Client: My target is a bacterial DUF3800 domain-containing protein. Its sequence: MDKLKNSLNIYCDESRVENTDSKKMVIGSLFIPRKERDSIVEGLKQIYNKHKFVFELKWTKTNVMFKSYYQDIVDYFVKSDFMQFRCIVVDKTNINYEEYHNDDRELAFFKFYYFMLKVKLLNHNKYYIIIDKKPTRDKNRARSLHYYLSSYILLNNQNCSIKHLQAYDSKENILLQLTDYLTGLVGYAVNNRNKKNAKSEMVVYLKDKLRIKSFNSSTPLSENKFNIFVWKDIDEKDS

The starting minibinder: MNGQELLNKILSYLRKKGYPINEKNLKKSVRKFKKDMGPYLTDSMKFVVELLLEESPKDLWKGFSKFLN

Predicted structure:
């Protein structure tokens, strides 16, 4: 049975978007059925309490002292029949802003959100999008993103809807924290070589559990659990 | 040693030294732990202590109150 049907929550986060030291940025999304949300949250809280973790789960705070916690979080995600992740990896130097209205960098960014979501937006489904609240960002960004995503859905004749899009403080939402962790992990993997550190160990751990060879290559669209879309400017347009 | 064991060790040290363990003072007390014990901490332990000191007093207290029976 398709377990991701009807009403779904989508938790979104971004990695290395404004970081000038990183060539690639990542936008990630975690899909869960709304009816399974409380059960999934309870499982994540049980792991948090088992390890007596005291921090917000954040990729940047990954450390060896809590390695077994991070491994259990990854295992819980990987084993779940109700959690699916998709990300888009974008080489920031390859963006052709001339193809976007008035060279609008924000519009280009919102289209990458849509490119990430598009193939997972199923007919007749209702989506509730939760994004991480950032203090340095325009307070109207969630409303603007909701408008642009809904417009792209209509333009592409998809028979689904985004019922709301809202920014939350990640300290109050463990599923945003999980999304941050997965998105940040991919962001690290695509911008860094393997090193002898806790972050690289977790990149290898997730890669092995998912049985994927690289975060730097697109996965087939049929890979629902953890789907990677490495965006390349359209060859006919870029060449 | 894992992070859970480190957090317990920090609390035991604060209790032994009589450093206050409450929402108002916990962050200051952890800072004293770092000063007193710093030469004996591994780099991994120091990293966790620095993460603790980056927390607001409210969030630090919330995390540590789980260890108070």
């Amino acid at each position: 049975m398709d377990k991701l049907k009807n009403s779904l929550n989508i938790y979104c986060d971004e990695s290395r978007v404004e970081n000038t030291d990183s060539k690639k940025m990542v936008i990630g999304s975690l899909f869960i059925p709304r009816k399974e949300r409380d059960s999934i949250v309870e499982g994540l809280k049980q792991i948090y309490n088992k390890h007596k973790f005291v921090f917000e789960l954040k990729w940047t705070k990954t450390n060896v002292m809590f390695k077994s916690y991070y491994q259990d979080i990854v295992d819980y995600f990987v084993k779940s029949d109700f959690m699916q992740f998709r990300c888009i990896v974008v080489d920031k130097t390859n963006i052709n802003y001339e193809e976007y209205h008035n060279d609008d960098r924000e519009l280009a960014f919102f289209k990458f959100y849509y490119f990430m979501l598009k193939v997972k937006l199923l007919n007749h489904n209702k989506y509730y999008i939760i994004i991480d609240k950032k203090p340095t960002r325009d307070k109207n960004r969630a409303r603007s993103l909701h408008y642009y995503l809904s417009s792209y859905i209509l333009l592409n004749n998809q028979n689904c809807s985004i019922k709301h899009l809202q920014a939350y403080d990640s300290k109050e939402n463990i599923l945003l924290q999980l999304t941050d962790y997965l998105t940040g992990l991919v962001g690290y993997a695509v911008n860094n070589r393997n090193k002898k550190n806790a972050k690289s160990e977790m990149v290898v751990y997730l890669k092995d559990k998912l049985r994927i060879k690289s975060f730097n290559s697109s996965t087939p669209l049929s890979e629902n659990k953890f789907n990677i879309f490495v965006w390349k400017d359209i060859d006919e347009k870029d060449s | 040693m894992n992070g859970q064991e480190l957090l317990n060790k920090i609390l035991s040290y604060l209790r032994k030294k009589g450093y206050p363990i409450n929402e108002k003072n916990l962050k200051k007390s952890v800072r004293k732990f770092k000063k007193d014990m710093g030469p004996y901490l591994t780099d991994s332990m120091k990293f966790v202590v620095e993460l603790l000191l980056e927390e607001s007093p409210k969030d630090l207290w919330k995390g540590f109150s789980k260890f108070l029976n």

What is the site like?

Consultant: It is mostly loops, where the target's Val54, Phe55, Met65 and Phe66 offer hydrophobic surface, with Lys52, Lys61 and Lys171 nearby. All structures and binding effects here are computed predictions, not laboratory measurements. Each variant mutates the baseline, the best binder so far.

Client: After the L7P mutation, does binding go down?

Consultant: Yes, predicted binding drops sharply. Binder Leu7 rests against target Val54 and Phe66, whereas the variant cannot be placed reliably. Proline probably both removes that contact and distorts the first helix. Leucine stays.

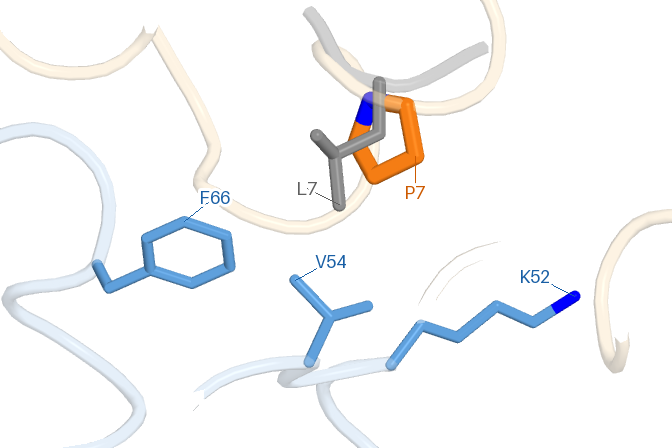
L7P laid onto the baseline pose near target Lys52, Val54 and Phe66, with the old side chain gray, the new orange and target residues blue. The close-ups each come from a single predicted structure, whose polar contacts are dashed; the text goes by what most predictions agree on, which may be fewer bonds.

Client: Does L52Y weaken the interaction?

Consultant: Yes, the modelled interaction weakens greatly. Binder Leu52, in the third helix, meets target Phe55. With tyrosine no dependable complex emerges, perhaps because the ring is too bulky, so the baseline stands.

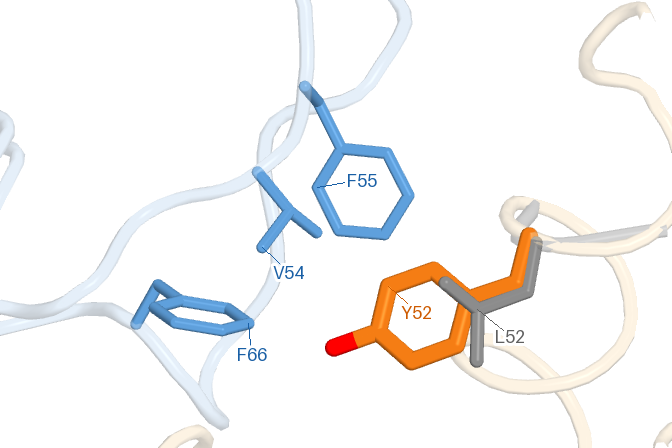
L52Y laid onto the baseline pose near target Val54, Phe55 and Phe66.

Client: With L14F, does the binder become less sticky?

Consultant: Yes, it is predicted to be far less sticky, and is dropped. Binder Leu14, in the first helix, has no consistent target contact, yet phenylalanine leaves the docking uncertain. The contacts don't explain this; the binder's own packing may suffer.

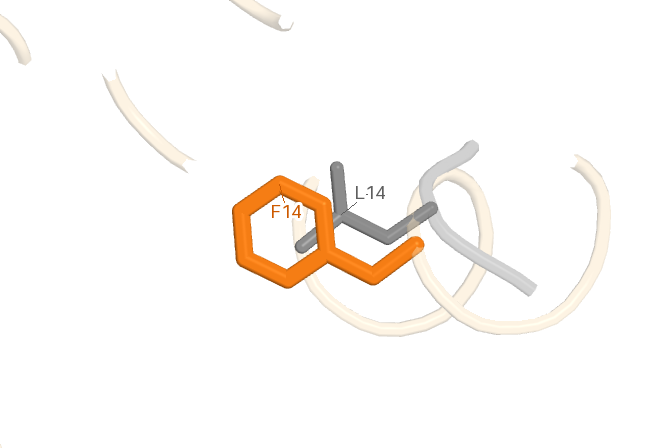
L14F, with no target residue close enough to draw.

Client: Characterise the binding outcome of V48L+L51Y.

Consultant: Severely impaired binding is predicted, so neither is kept. In the third helix, binder Val48 touches target Phe55 and Met65, and binder Leu51 touches target Phe55 and Lys61. The variant has no trustworthy placement. Larger side chains may crowd this patch, though either mutation could be responsible.

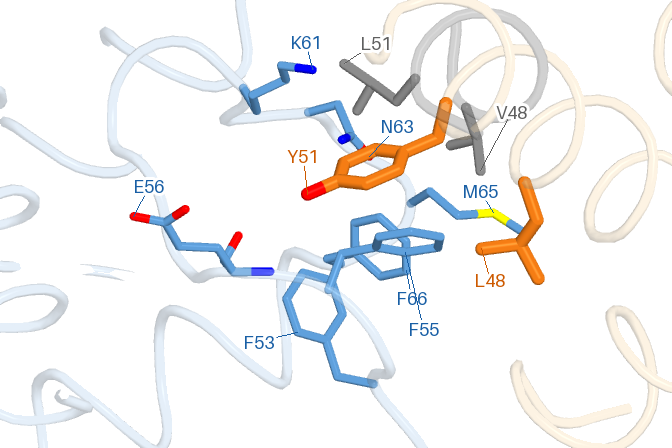
V48L+L51Y near target Phe55, Lys61, Asn63 and Met65.

Client: Up, down, or flat: binding after L52F?

Consultant: Down, in the prediction. Binder Leu52's contact with target Phe55 gives way to an uncertain arrangement. Both phenylalanine and tyrosine fare worse here, suggesting trouble with the ring rather than just the hydroxyl. Leucine remains.

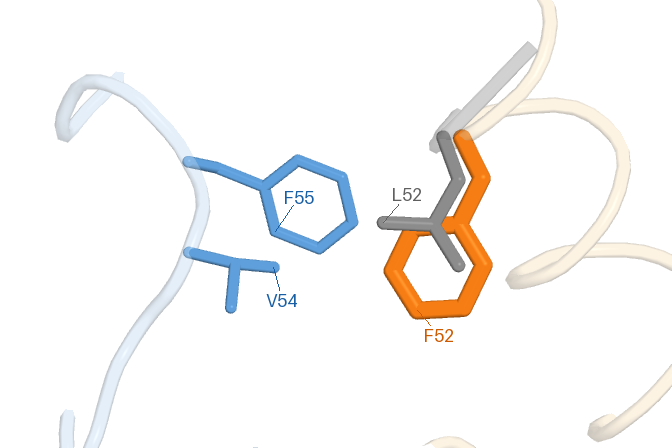
L52F beside target Val54 and Phe55.

Client: Evaluate S44K+F67E: better binder, worse binder, or equivalent?

Consultant: A far worse predicted binder, so the start remains the baseline. Binder Ser44 lies against target Met65, and binder Phe67 against target Lys52 and Val54. The variant finds no convincing fit. Long charged side chains may suit these contacts poorly, but their effects aren't separated.

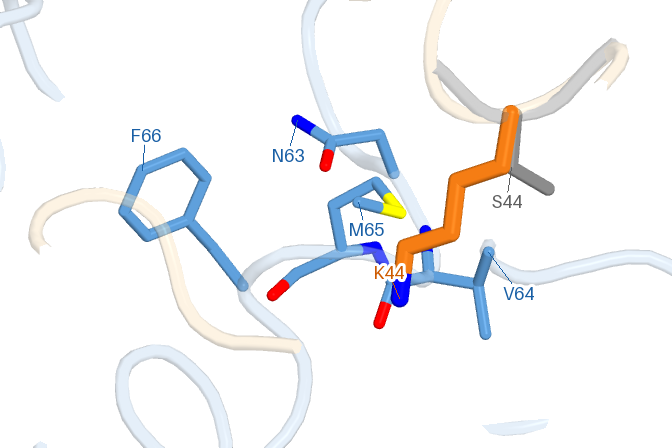
S44K laid onto the baseline pose near target Asn63, Val64, Met65 and Phe66.

Client: After K66R+F67Y, does binding go down?

Consultant: No, predicted binding goes up instead. In the fourth helix, binder Lys66 touches target Tyr48 and hydrogen-bonds to the target's Phe53 backbone; arginine, with more hydrogen-bond donors, both touches and bonds to Tyr48. Binder Tyr67 keeps phenylalanine's contact with target Lys52 but not Val54, and binder Gln4 gains target His51. The pair shares the credit and enters the baseline.

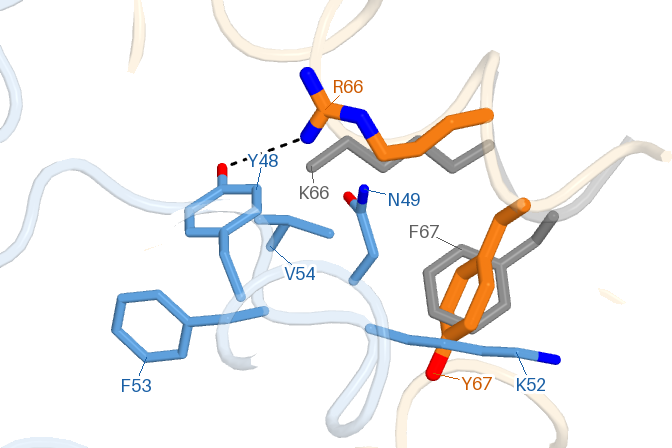
K66R+F67Y near target Tyr48, Asn49, Lys52, Phe53 and Val54.

Client: Does S44D weaken the interaction?

Consultant: No, the computed interaction tightens greatly. In the binder's third helix, Ser44 reaches only target Met65, while aspartate also reaches Val64. Binder Val48 adds target Asn63, and binder Arg66 adds a hydrogen bond to target Asn49 and contact with Lys52. The aspartate shows no salt bridge to the target, so better overall seating may be the reason. S44D is carried forward.

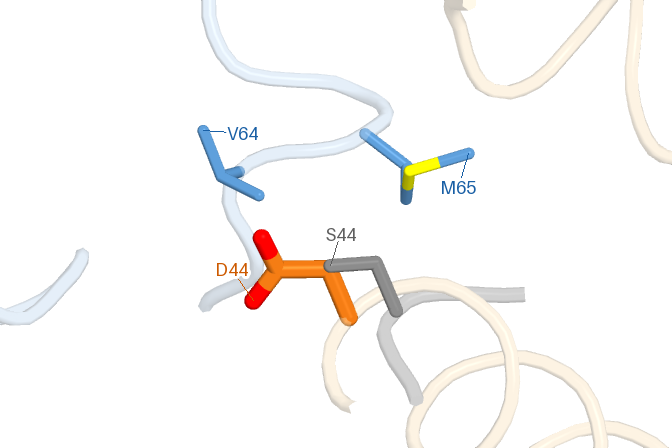
S44D beside target Val64 and Met65.

Client: With Y13H+L14I, does the binder become less sticky?

Consultant: Yes, it is expected to be less sticky. Neither first-helix position holds a target contact before or after. Elsewhere, binder Gln4 loses target His51 and binder Val48 loses target Asn63, despite gains at target Phe66 and Phe53. The effect is probably indirect, and both mutations are set aside.

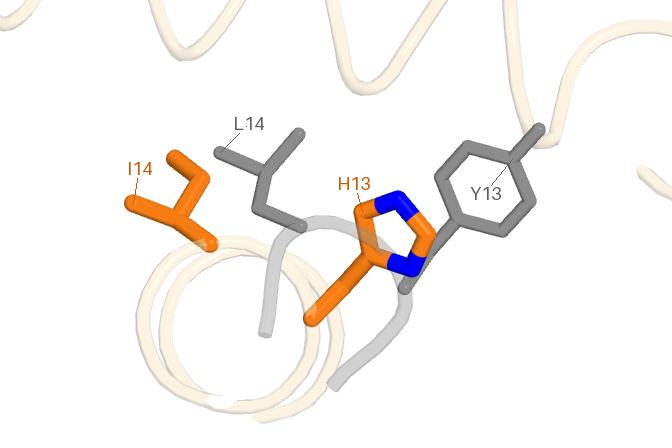
Y13H+L14I, with no target residue near enough to show.

Client: Characterise the binding outcome of L52F+Y67A.

Consultant: Heavily impaired binding, as modelled. Binder Leu52 meets target Phe55, while binder Tyr67 leans on target Lys52 and hydrogen-bonds to its backbone. The variant's position is unresolved. L52F already fares worse alone, and losing the tyrosine ring may add to that. The baseline holds.

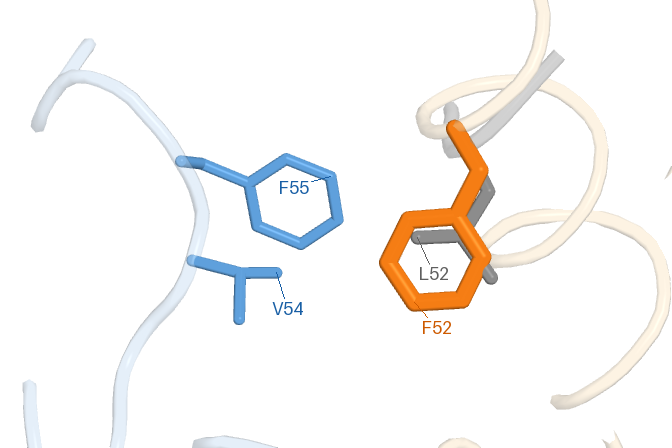
L52F next to target Val54 and Phe55.

Client: Up, down, or flat: binding after G3I?

Consultant: Far down, by prediction. Binder Gly3, in the first helix, makes a backbone-to-backbone hydrogen bond with target Met65; with isoleucine there is no reliable docking. A branched side chain plausibly blocks that close approach, so glycine stays.

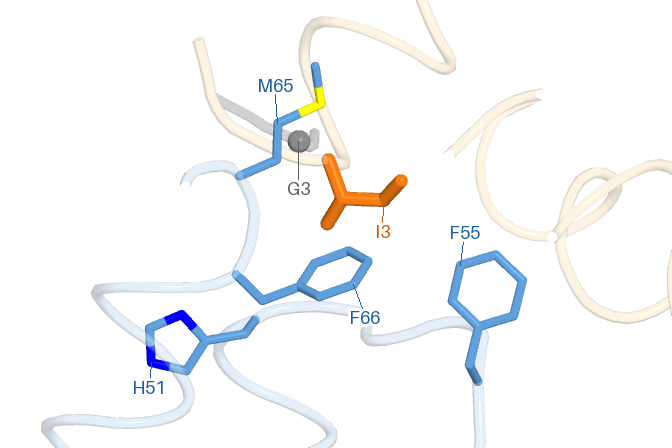
G3I near target His51, Phe55, Met65 and Phe66.

Client: Evaluate F47N: better, worse, or equivalent?

Consultant: A much worse predicted binder. Binder Phe47, in the third helix, rests on target Asn63, while asparagine makes no lasting contact. Binder Val48 also loses that residue, and binder Met45 loses target Met65. New contacts, including a salt bridge from binder Lys62 to target Glu172, apparently don't compensate. F47N is dropped.

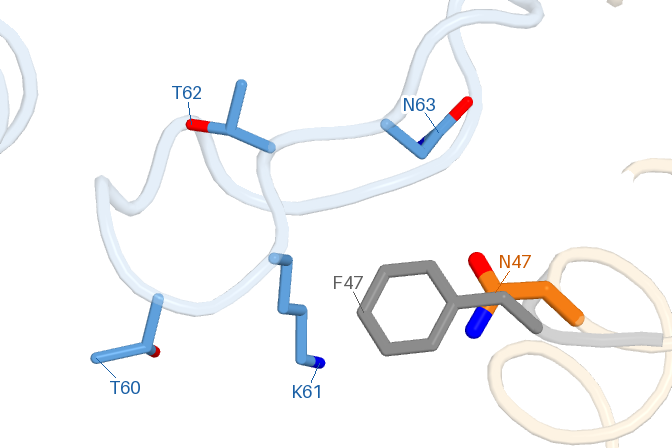
F47N near target Thr60, Lys61, Thr62 and Asn63.

Client: After Q4P+L51N, does binding go down?

Consultant: No, predicted binding stays about level. Binder Gln4 touches target His51 and Lys52 and bonds to the His51 backbone; proline touches target Phe66 instead. Binder Asn51 keeps leucine's contacts with target Phe55 and Lys61, and binder Glu54 gains a salt bridge to that lysine. Proline is often tolerated near a helix's start, and gains may offset losses. The baseline is unchanged.

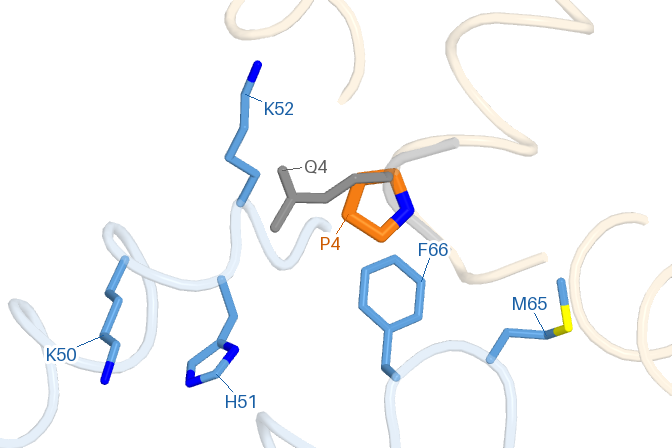
Q4P near target His51, Lys52, Met65 and Phe66.

Client: Does L7V+F47E weaken the interaction?

Consultant: No, the modelled interaction tightens, and both join the baseline. Binder Leu7 sits against target Val54, which valine only grazes. Binder Phe47's contact with target Asn63 becomes glutamate's light brush with Thr62 and Asn63, and binder Met45 loses target Met65. These thinner contacts don't explain the gain. Glutamate might favor the lysine-rich surroundings, but neither mutation is isolated.

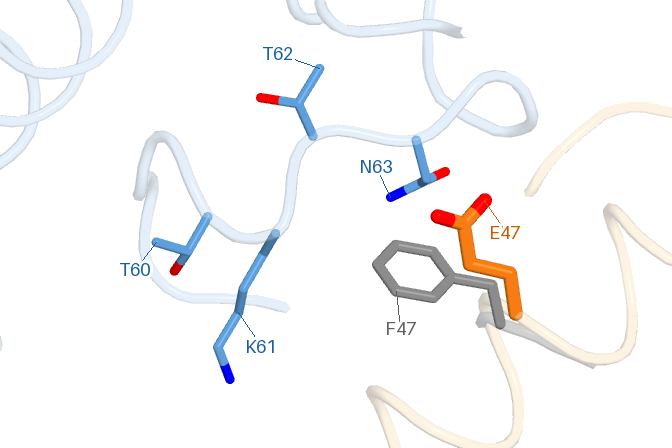
F47E near target Thr60, Lys61, Thr62 and Asn63.

Client: With R66Y, does the binder become less sticky?

Consultant: No, it is predicted to be about equally sticky. Like binder Arg66, tyrosine contacts target Tyr48 and Lys52 and hydrogen-bonds to Asn49, though it lacks the bond to the target's Phe53 backbone. Both offer a flat, hydrogen-bonding group, which may be enough. Arginine is retained.

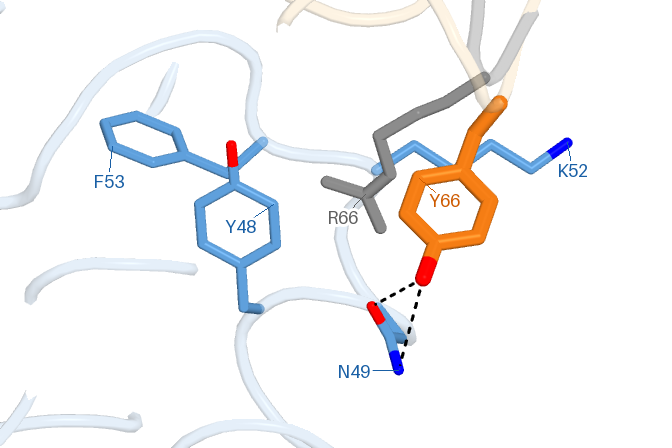
R66Y near target Tyr48, Asn49, Lys52 and Phe53.

Client: Characterise the binding outcome of L6I+E55D.

Consultant: Greatly impaired binding is predicted, and neither is kept. Binder Ile6 retains leucine's contact with target Met65 and adds Phe66. Binder Glu55, in a loop, touches target Phe55 and forms a salt bridge with Lys61; the shorter aspartate keeps only the bridge. Binder Gly3's backbone bond switches from target Met65 to Lys52, suggesting a displaced first helix, though either mutation could cause it.

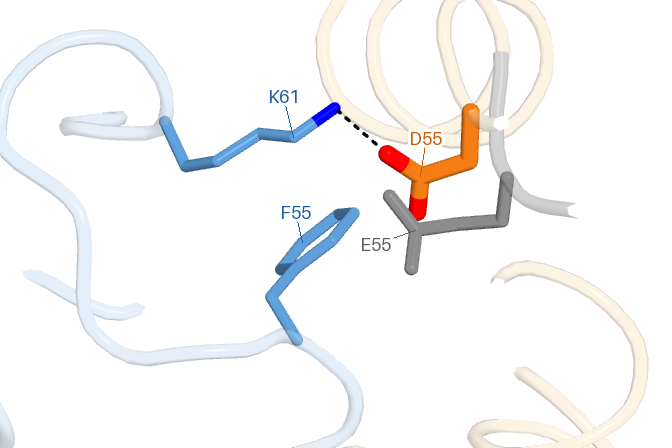
E55D beside target Phe55 and Lys61.

Client: Which design comes out best overall?

Consultant: The one carrying L7V+S44D+F47E+K66R+F67Y. Its predicted binding is far better than the start's, and its interface is modelled with confidence.

Its sequence: MNGQELVNKILSYLRKKGYPINEKNLKKSVRKFKKDMGPYLTDDMKEVVELLLEESPKDLWKGFSRYLN

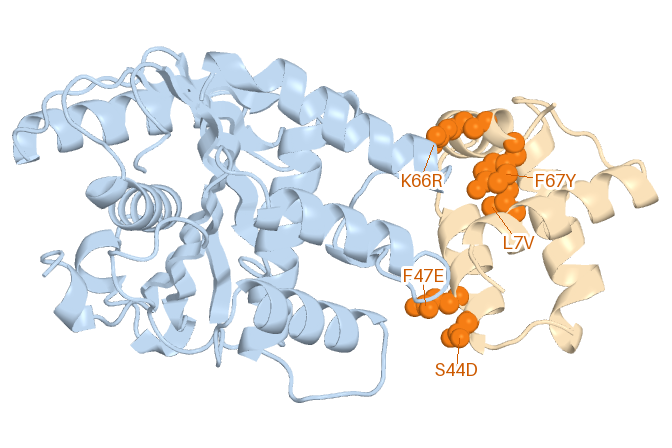
The whole final complex, target pale blue and binder pale orange, with side chains that differ from the start as orange spheres.

Client: What does this target want from a binder?

Consultant: The predictions favor a close fit around target Met65, with binder Gly3 bonding to its backbone, Leu6 alongside, and Asp44, the clearest single gain. Against target Phe55, they favor modest aliphatic side chains, binder Val48 and Leu52, while Leu51 can become asparagine, at least alongside Q4P.

Around that patch, the favored design pairs binder Glu55 and Asp59 with target Lys61 and Lys171. It also sets large hydrogen-bonding side chains, binder Arg66 or Tyr66 plus Tyr67, against the target stretch from Tyr48 to Val54. Binder Val7 and Glu47 are favored as a pair.

In the binder, the predictions argue against bulk at position 3, proline at 7, aromatic rings at 52, asparagine at 47, and phenylalanine at 14, even though that position lies off the interface.